# An antibody Fv against an archaeal PadR-family regulator

## The starting interface

The starting Fv sat across a mostly helical surface of its target, an archaeal transcription regulator containing a PadR N-terminal domain. All structures and binding outcomes described here were computational estimates, and none was measured.

Target sequence: MVAEHPLANGISVRAFRTGFLKLAILQLVGARPMHGYAIMKEIERLTTSGWRPSPGSIYPTLQELVDSGLLSSRPEGRKQVYEITPLGERVLADALEHTRRGIVSLQKLLDYRPE

Starting Fv: VH: EVQLVESGGGLVQPGGSLRLSCAASGFTFSSLIMNWVRQAPGKGLEWVGEIILLALRYTTHYAESVKGRFTISRDDSKNSLYLQMNSLKTEDTAVYYCARFSVFGNSWLDDDEDYSPWGQGTTVTVSS VL: DIVMTQTPLSLSVTPGQPASISCKSSQSLSLKNVNFPLNWVLQKPGQSPQRLIYEISKRDSGVPDRFSGSGSGTDFTLKISRVEAEDVGVYYCMQMTNSPTFGQGTKLEIK

Backbone model:
Amino acid sequence: MVAEHPLANGISVRAFRTGFLKLAILQLVGARPMHGYAIMKEIERLTTSGWRPSPGSIYPTLQELVDSGLLSSRPEGRKQVYEITPLGERVLADALEHTRRGIVSLQKLLDYRPE
Amino acid sequence: EVQLVESGGGLVQPGGSLRLSCAASGFTFSSLIMNWVRQAPGKGLEWVGEIILLALRYTTHYAESVKGRFTISRDDSKNSLYLQMNSLKTEDTAVYYCARFSVFGNSWLDDDEDYSPWGQGTTVTVSS
Amino acid sequence: DIVMTQTPLSLSVTPGQPASISCKSSQSLSLKNVNFPLNWVLQKPGQSPQRLIYEISKRDSGVPDRFSGSGSGTDFTLKISRVEAEDVGVYYCMQMTNSPTFGQGTKLEIK
Repeated sequence: MVAEHPLANGISVRAFRTGFLKLAILQLVGARPMHGYAIMKEIERLTTSGWRPSPGSIYPTLQELVDSGLLSSRPEGRKQVYEITPLGERVLADALEHTRRGIVSLQKLLDYRPE
Repeated sequence: EVQLVESGGGLVQPGGSLRLSCAASGFTFSSLIMNWVRQAPGKGLEWVGEIILLALRYTTHYAESVKGRFTISRDDSKNSLYLQMNSLKTEDTAVYYCARFSVFGNSWLDDDEDYSPWGQGTTVTVSS
Repeated sequence: DIVMTQTPLSLSVTPGQPASISCKSSQSLSLKNVNFPLNWVLQKPGQSPQRLIYEISKRDSGVPDRFSGSGSGTDFTLKISRVEAEDVGVYYCMQMTNSPTFGQGTKLEIK
């Protein structure tokens, strides 16, 4: 894996991945209940780069979402299964709409032409 | 401009059926949770139900008072929300509003757009 | 369902005087210091409801700064520092932690 480019150091690539991780978790778990390992594998499948979040990043994020009331968890054998809550559904819907607006704005920025 | 416009209200006898529509414009309808709320004459607001976006399989939830009799659906290609009301009772007499309940404010990028709009309402009267 | 109880149900205020409306929930609207959304909705006479306050204390665009919301847990308050004639209507608190529910409404009138 190539290290981050020097230009990317001044851009919040880490913040983008953090925001993407939370949205991805909510959307995946919203479609069906899942355990953490399955979530990691699905994120890897969905990204063009094949990025898989580490256990050290995903499990604290899952706990944050549970503590915020956006997910609930239950034991299933030795695993925790995560499920989206009604509040989580509402937060996801709003976040997706705001993200779509952000993507439109970013596309306009990338297409910028001086007049 | 964001707008929600309800239609399809009218007079119906107990036991009858009625279908309400809500036309949306000025936003991306497919990414929204949509709600029906009613208000009986001289009474307060009562949530009727909601329909979730496609990414969450169009799950619906209903107030206990209407469960089994009312069905919410949506057609994202027409930016439309529907309420099918069956087995109507006199206590279903109300003005029916469609609404979007946003968790976040409309202050994203400091725009003045209303991201938690309500329609004007359509009146349903259930009477013998 | 989470029951929202408003007090008072009716309020008659002299113009220029303050008003305060209480809203209490049957369950806490917070978890580990993370507040769940609570809205205030105003229905002016002959009009559709309109959101006034979101996320407990944030004013929607165009809402005068004489309106303020506060609270946490089970106790929430809407205050109007100086009531004006245009403020008449019915005020509802609304929770969205689970299936949305409204308070009974508080009718604000001018004396």

Numbering is sequential along each chain and follows no antibody scheme. Binder residues are marked VH or VL, and unmarked residues belong to the target.

Near the centre of the site, Arg90 formed a salt bridge with VH Glu50 and hydrogen bonds with the CDR-L3 backbone, while CDR-H3 gathered around Asp94. CDR-H1 reached Glu97 farther along the same helix, CDR-H2 extended to Gly30 and Ala31, and CDR-L1 covered the edge around Asp67. Each mutant was compared with the template, the best design up to that point.

## The loops around Arg90 and Asp94

The mutant VH L53I + VL P100I was expected to be a stronger binder than the starting design. Both positions kept their partners, Ala93 and Arg90 respectively. VH Ile52 and VH His61 gained contacts with Glu89, although VL Met96 lost its hold on Arg90. The branched side chains may have adjusted how the loops sat, but their effects could not be separated. This mutant became the template.

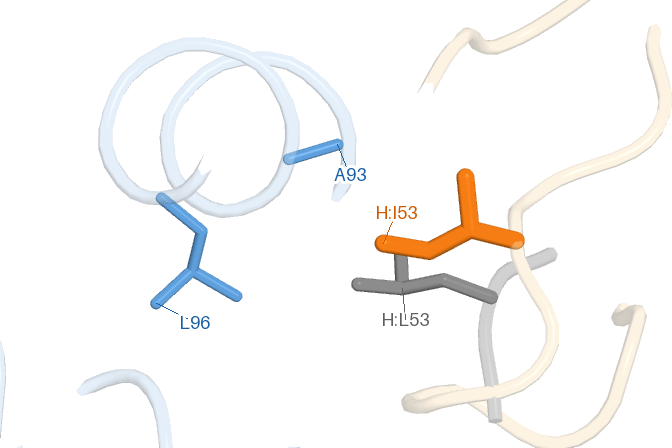
VH L53I beside Ala93 and Leu96, with the old side chain in gray, the new one in orange and target residues in blue. Throughout, dashed lines are the polar contacts of just the one model drawn; the text follows the consensus of the predictions, so the two can differ.

Adding VH L32Y + VH S102H + VL N98G was expected to enhance affinity. Where leucine had made no steady contact, VH Tyr32 hydrogen-bonded to Glu97 and Arg101, a polar patch suited to its hydroxyl. VH His102 lay against Asp94 and hydrogen-bonded to it, whereas serine had only grazed it. VL Gly98 exchanged a contact with Pro86 for a backbone hydrogen bond to Arg90, and the backbone bond from VL Met96 returned. Together these gains apparently outweighed lost salt bridges to Asp94 and Arg101, and all three mutations were carried forward.

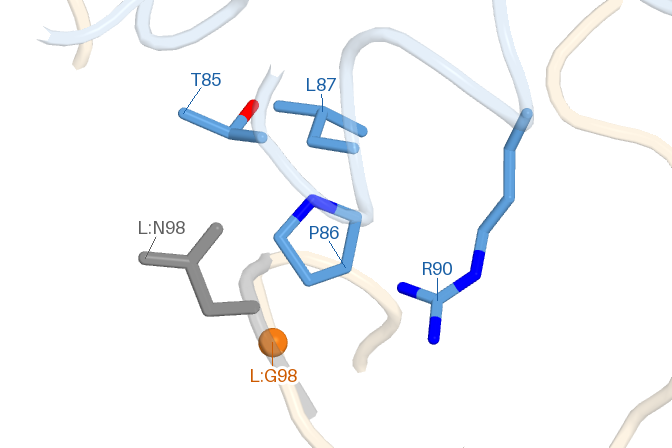
VL N98G with Thr85, Pro86, Leu87 and Arg90.

VH Y115R + VL M96L was expected to reduce affinity and was set aside. VL Leu96 preserved the backbone bond to Arg90, but VH Arg115 found no steady partner to replace tyrosine's hydrogen bond to His98. VH His102 also lost Asp94, suggesting a disturbance of CDR-H3 that a new salt bridge from VH Asp114 to Arg101 did not offset.

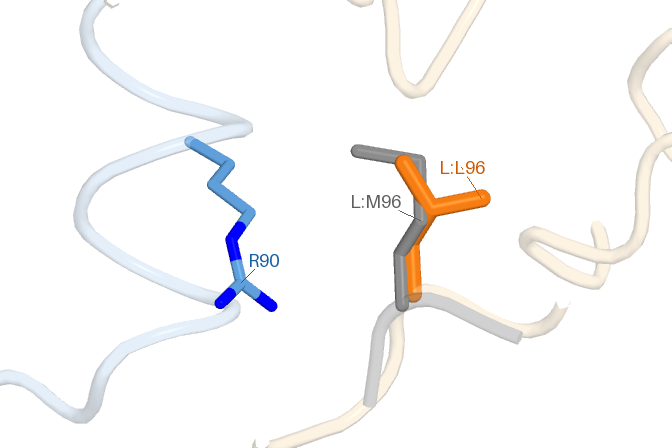
VL M96L next to Arg90.

With VH I33R + VH S107Q, the Fv was expected to be a weaker binder, so the template stood. VH Ile33 had rested against Arg90 and Ala93. Arginine kept those contacts and added a salt bridge to Asp94, but placed its positive charge close to Arg90. VH Gln107 gave up serine's hydrogen bond to Arg101, and VH Phe104 lost its backbone bond to Asp94. Charge repulsion was a plausible contributor, though it was not isolated.

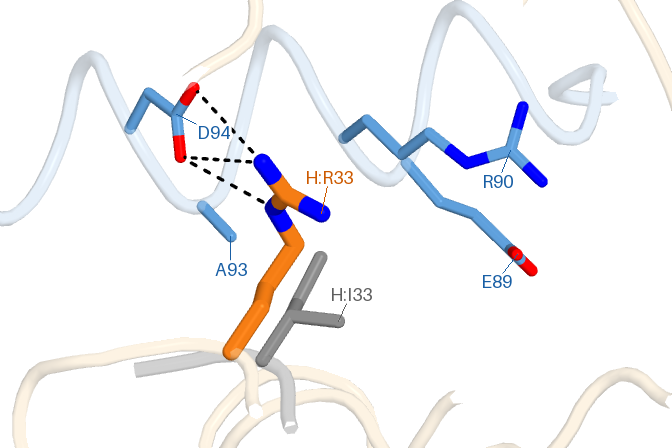
VH I33R among Glu89, Arg90, Ala93 and Asp94.

## CDR-H3 and the rim of the site

VH F101L + VH S107T was expected to leave affinity about unchanged and was not retained. Neither side chain at VH position 101 made steady contact with the target. VH Thr107 lost the hydrogen bond to Arg101 and only brushed His98, while VH Trp108 came against Arg101. That hydrogen bond therefore seemed dispensable or readily replaced.

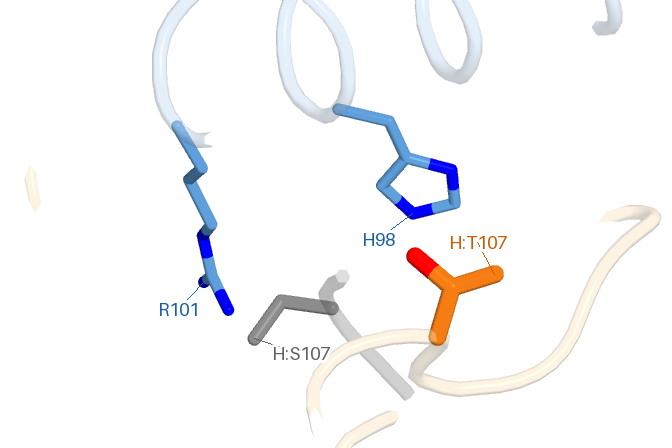
VH S107T with His98 and Arg101.

The combination VH I52N + VH V103K + VL I100E was expected to be a far weaker binder and was discarded. VH Asn52 hydrogen-bonded to the Glu89 backbone and VL Glu100 formed a salt bridge with Arg90, but the pose shifted. VH Val103 had nestled against Arg90 and Val91 with its backbone bonded to Asp94, and lysine kept none of this. A long, positive side chain probably suited that space poorly. The hydrogen bonds from VH Tyr32 to Glu97 and VH His102 to Asp94 also disappeared.

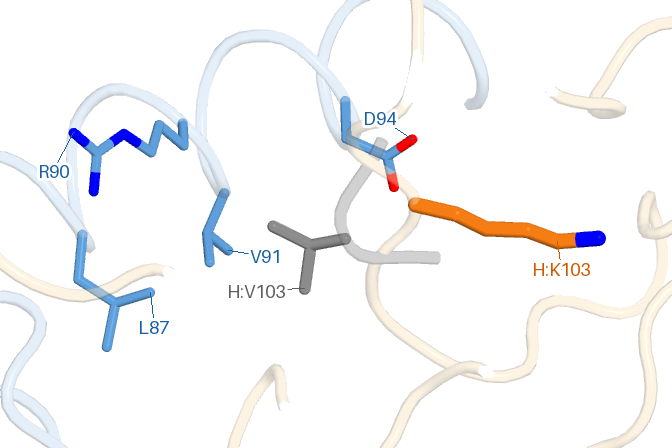
VH V103K with Leu87, Arg90, Val91 and Asp94.

For VL K32H alone, expected affinity was about the same, and lysine was kept. Histidine still touched Asp67 but lacked the salt bridge to it and the backbone hydrogen bonds to Asp67 and Ser68. These peripheral interactions appeared to add little, as is common where water competes for polar groups.

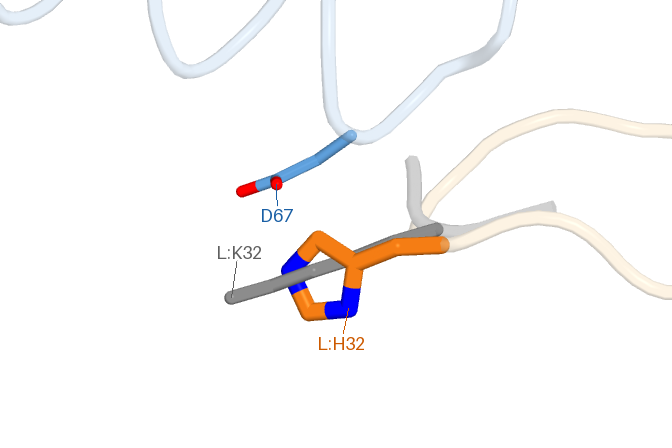
VL K32H beside Asp67.

VH S31M + VH N106T was expected to reduce affinity, leaving the template as it was. VH Met31 traded serine's hydrogen bond to Glu97 for packing against Glu97 and Arg100. VH Thr106 newly touched His98, while VH Phe104 lost its packing with His98 and Asp94. Either the missing hydrogen bond or the rearranged CDR-H3 could have been responsible.

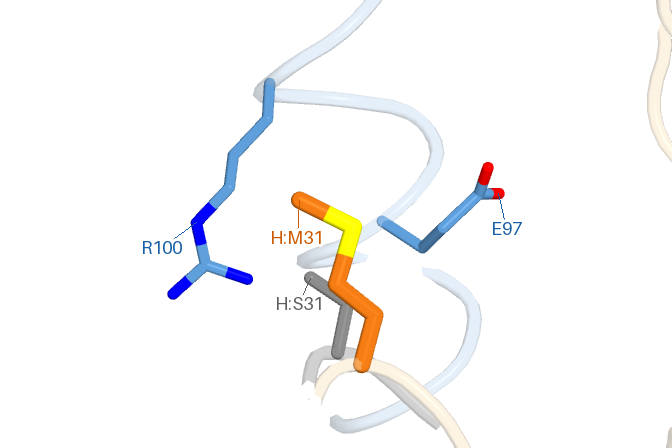
VH S31M with Glu97 and Arg100.

The single mutant VH F104K was expected to be a weaker binder and was not kept. Phenylalanine had lain across Val91, Asp94 and His98 and made a backbone hydrogen bond to Asp94, whereas lysine scarcely reached Asp94. Neighbouring VH Val103 lost its own backbone bond too, suggesting that the aromatic ring helped hold the loop in place.

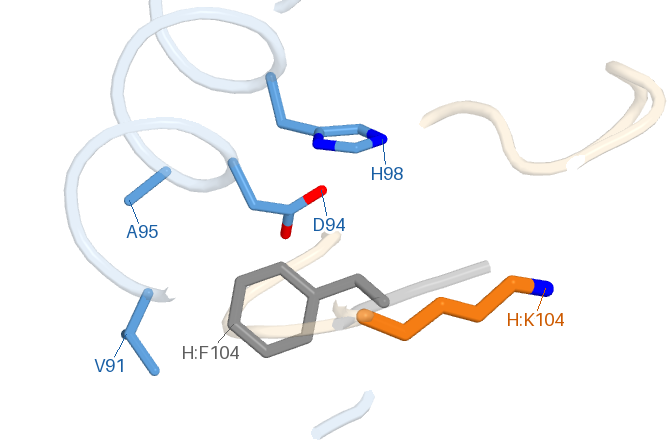
VH F104K facing Val91, Asp94, Ala95 and His98.

## CDR-H2 and the helix from Pro86 to Arg101

VH I52T was expected to enhance affinity, and it entered the template. Threonine touched Glu89 just as isoleucine had, and the only new feature was a seemingly unfavourable approach of VH Glu50 to Glu89. The contacts thus did not explain the result. Possibly a smaller, more polar branched residue was better tolerated beside a carboxylate.

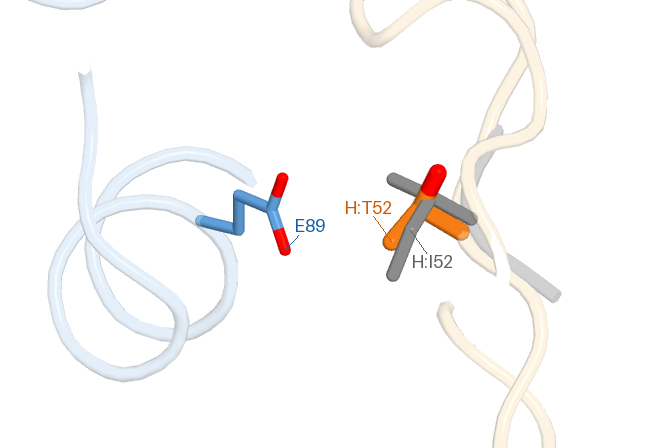
VH I52T next to Glu89.

VH L56K + VH G105Y was expected to reduce affinity greatly and was dropped. The complex could not be modelled with confidence, so its contacts were unknown. In the template, VH Leu56 had occupied a largely nonpolar patch formed by Gly30, Ile84, Glu89 and Leu92, while VH Gly105 had lightly touched His98. Burying a charge in that patch or crowding CDR-H3 with tyrosine could each have disrupted the fit.

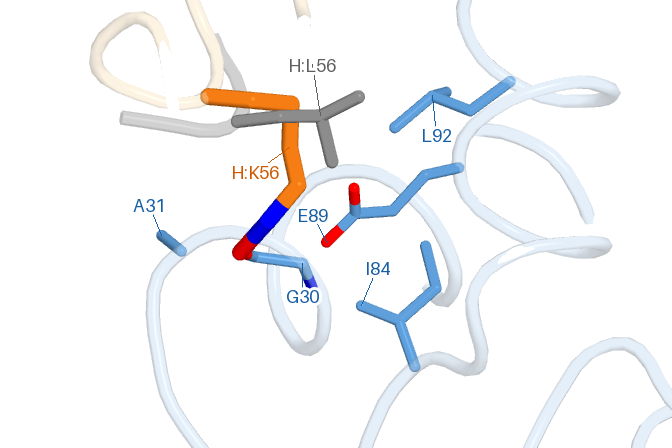
VH L56K with Gly30, Ala31, Ile84, Glu89 and Leu92.

An Fv carrying VH T52S + VH L109G + VL G98N was expected to be a weaker binder, and none of these mutations was retained. The shortened VH side chains no longer reached Glu89 and Arg101, respectively. VL Asn98 returned to Pro86, and both it and VL Met96 lost their backbone bonds to Arg90, although VL Thr97 gained one. This agreed with a preference for glycine at VL position 98, but that position was never changed alone.

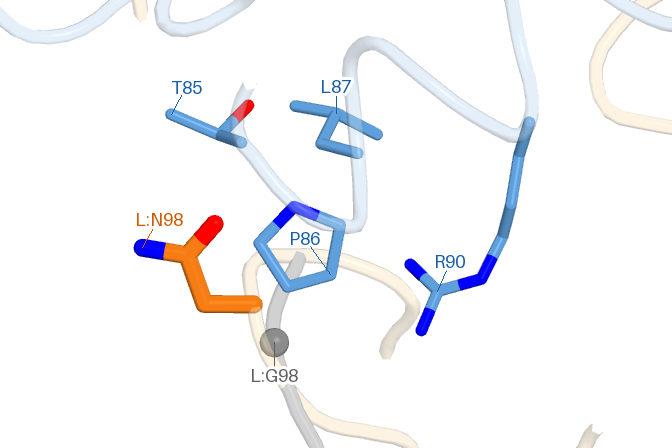
VL G98N near Thr85, Pro86, Leu87 and Arg90.

VH E50W + VH R57L + VH W108L was expected to be a much weaker binder and was set aside. VH Trp50 leaned on Pro86 and Arg90 but could not supply glutamate's salt bridge. VH Leu57 still touched Ala31 but lacked arginine's hydrogen bond to its backbone, and VH position 108 had no steady contact before or after. Hydrogen bonds to Asp94 and Glu97 were lost elsewhere, so the added nonpolar contact seemed a poor exchange for polar pairing.

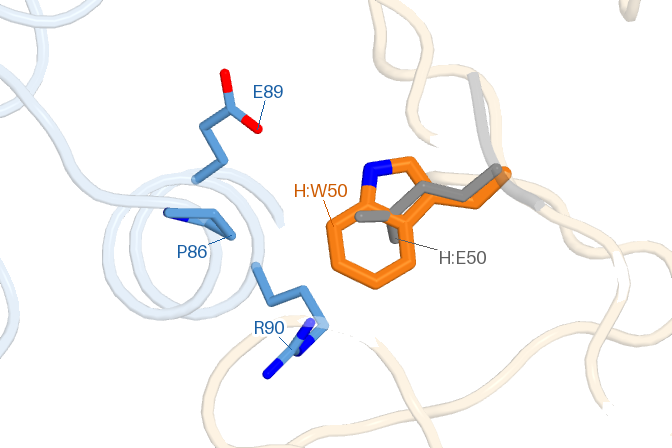
VH E50W with Pro86, Glu89 and Arg90.

The mutations VH F104E + VH E113R + VL V34N were expected to reduce affinity and were not adopted. VH Glu104 lost the contact with Val91 and the backbone bond to Asp94. VH position 113 remained without a steady partner, and VL Asn34 replaced valine's packing against Ser68 with a hydrogen bond to its backbone. Taken with VH F104K, this suggested that neither charge could stand in for the ring.

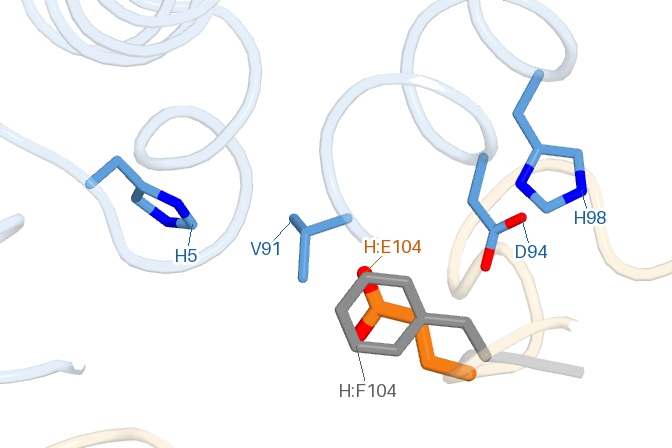
VH F104E with His5, Val91, Asp94 and His98.

## The interface as a whole

The best design carried VH L32Y + VH I52T + VH L53I + VH S102H + VL N98G + VL P100I. It was expected to be a far stronger binder than the starting Fv, and its interface was predicted with confidence.

Final Fv: VH: EVQLVESGGGLVQPGGSLRLSCAASGFTFSSYIMNWVRQAPGKGLEWVGEITILALRYTTHYAESVKGRFTISRDDSKNSLYLQMNSLKTEDTAVYYCARFHVFGNSWLDDDEDYSPWGQGTTVTVSS VL: DIVMTQTPLSLSVTPGQPASISCKSSQSLSLKNVNFPLNWVLQKPGQSPQRLIYEISKRDSGVPDRFSGSGSGTDFTLKISRVEAEDVGVYYCMQMTGSITFGQGTKLEIK

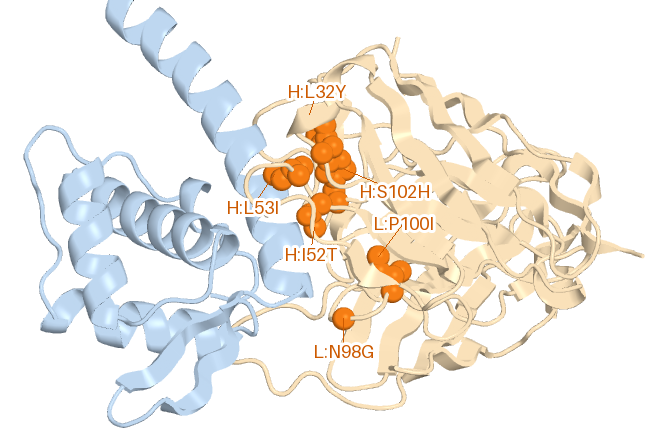
The final complex, with the target in pale blue, the Fv in pale orange and side chains that differ from the start as orange spheres.

The predictions favoured a binder that supplied polar partners along the charged face of the target helix. Arg90 was met by an acid at VH position 50 and by the CDR-L3 backbone, with glycine at VL position 98. Asp94 was held by VH His102 and the adjoining backbone, and Glu97 by the hydroxyls of VH Ser31 and VH Tyr32. Around these bonds, the favoured side chains were aliphatic at VH positions 33, 53, 56 and 103 and VL position 100, aromatic at VH position 104, and threonine at VH position 52. Only the last two preferences rested on single mutations.

The predictions argued against introducing charge at the nonpolar positions, since such mutants fared worse even when a new salt bridge formed. They also disfavoured combinations that replaced the polar partners of Arg90 or Glu97 with hydrophobic residues. The rim, at VL position 32 and VH position 107, appeared more tolerant of change.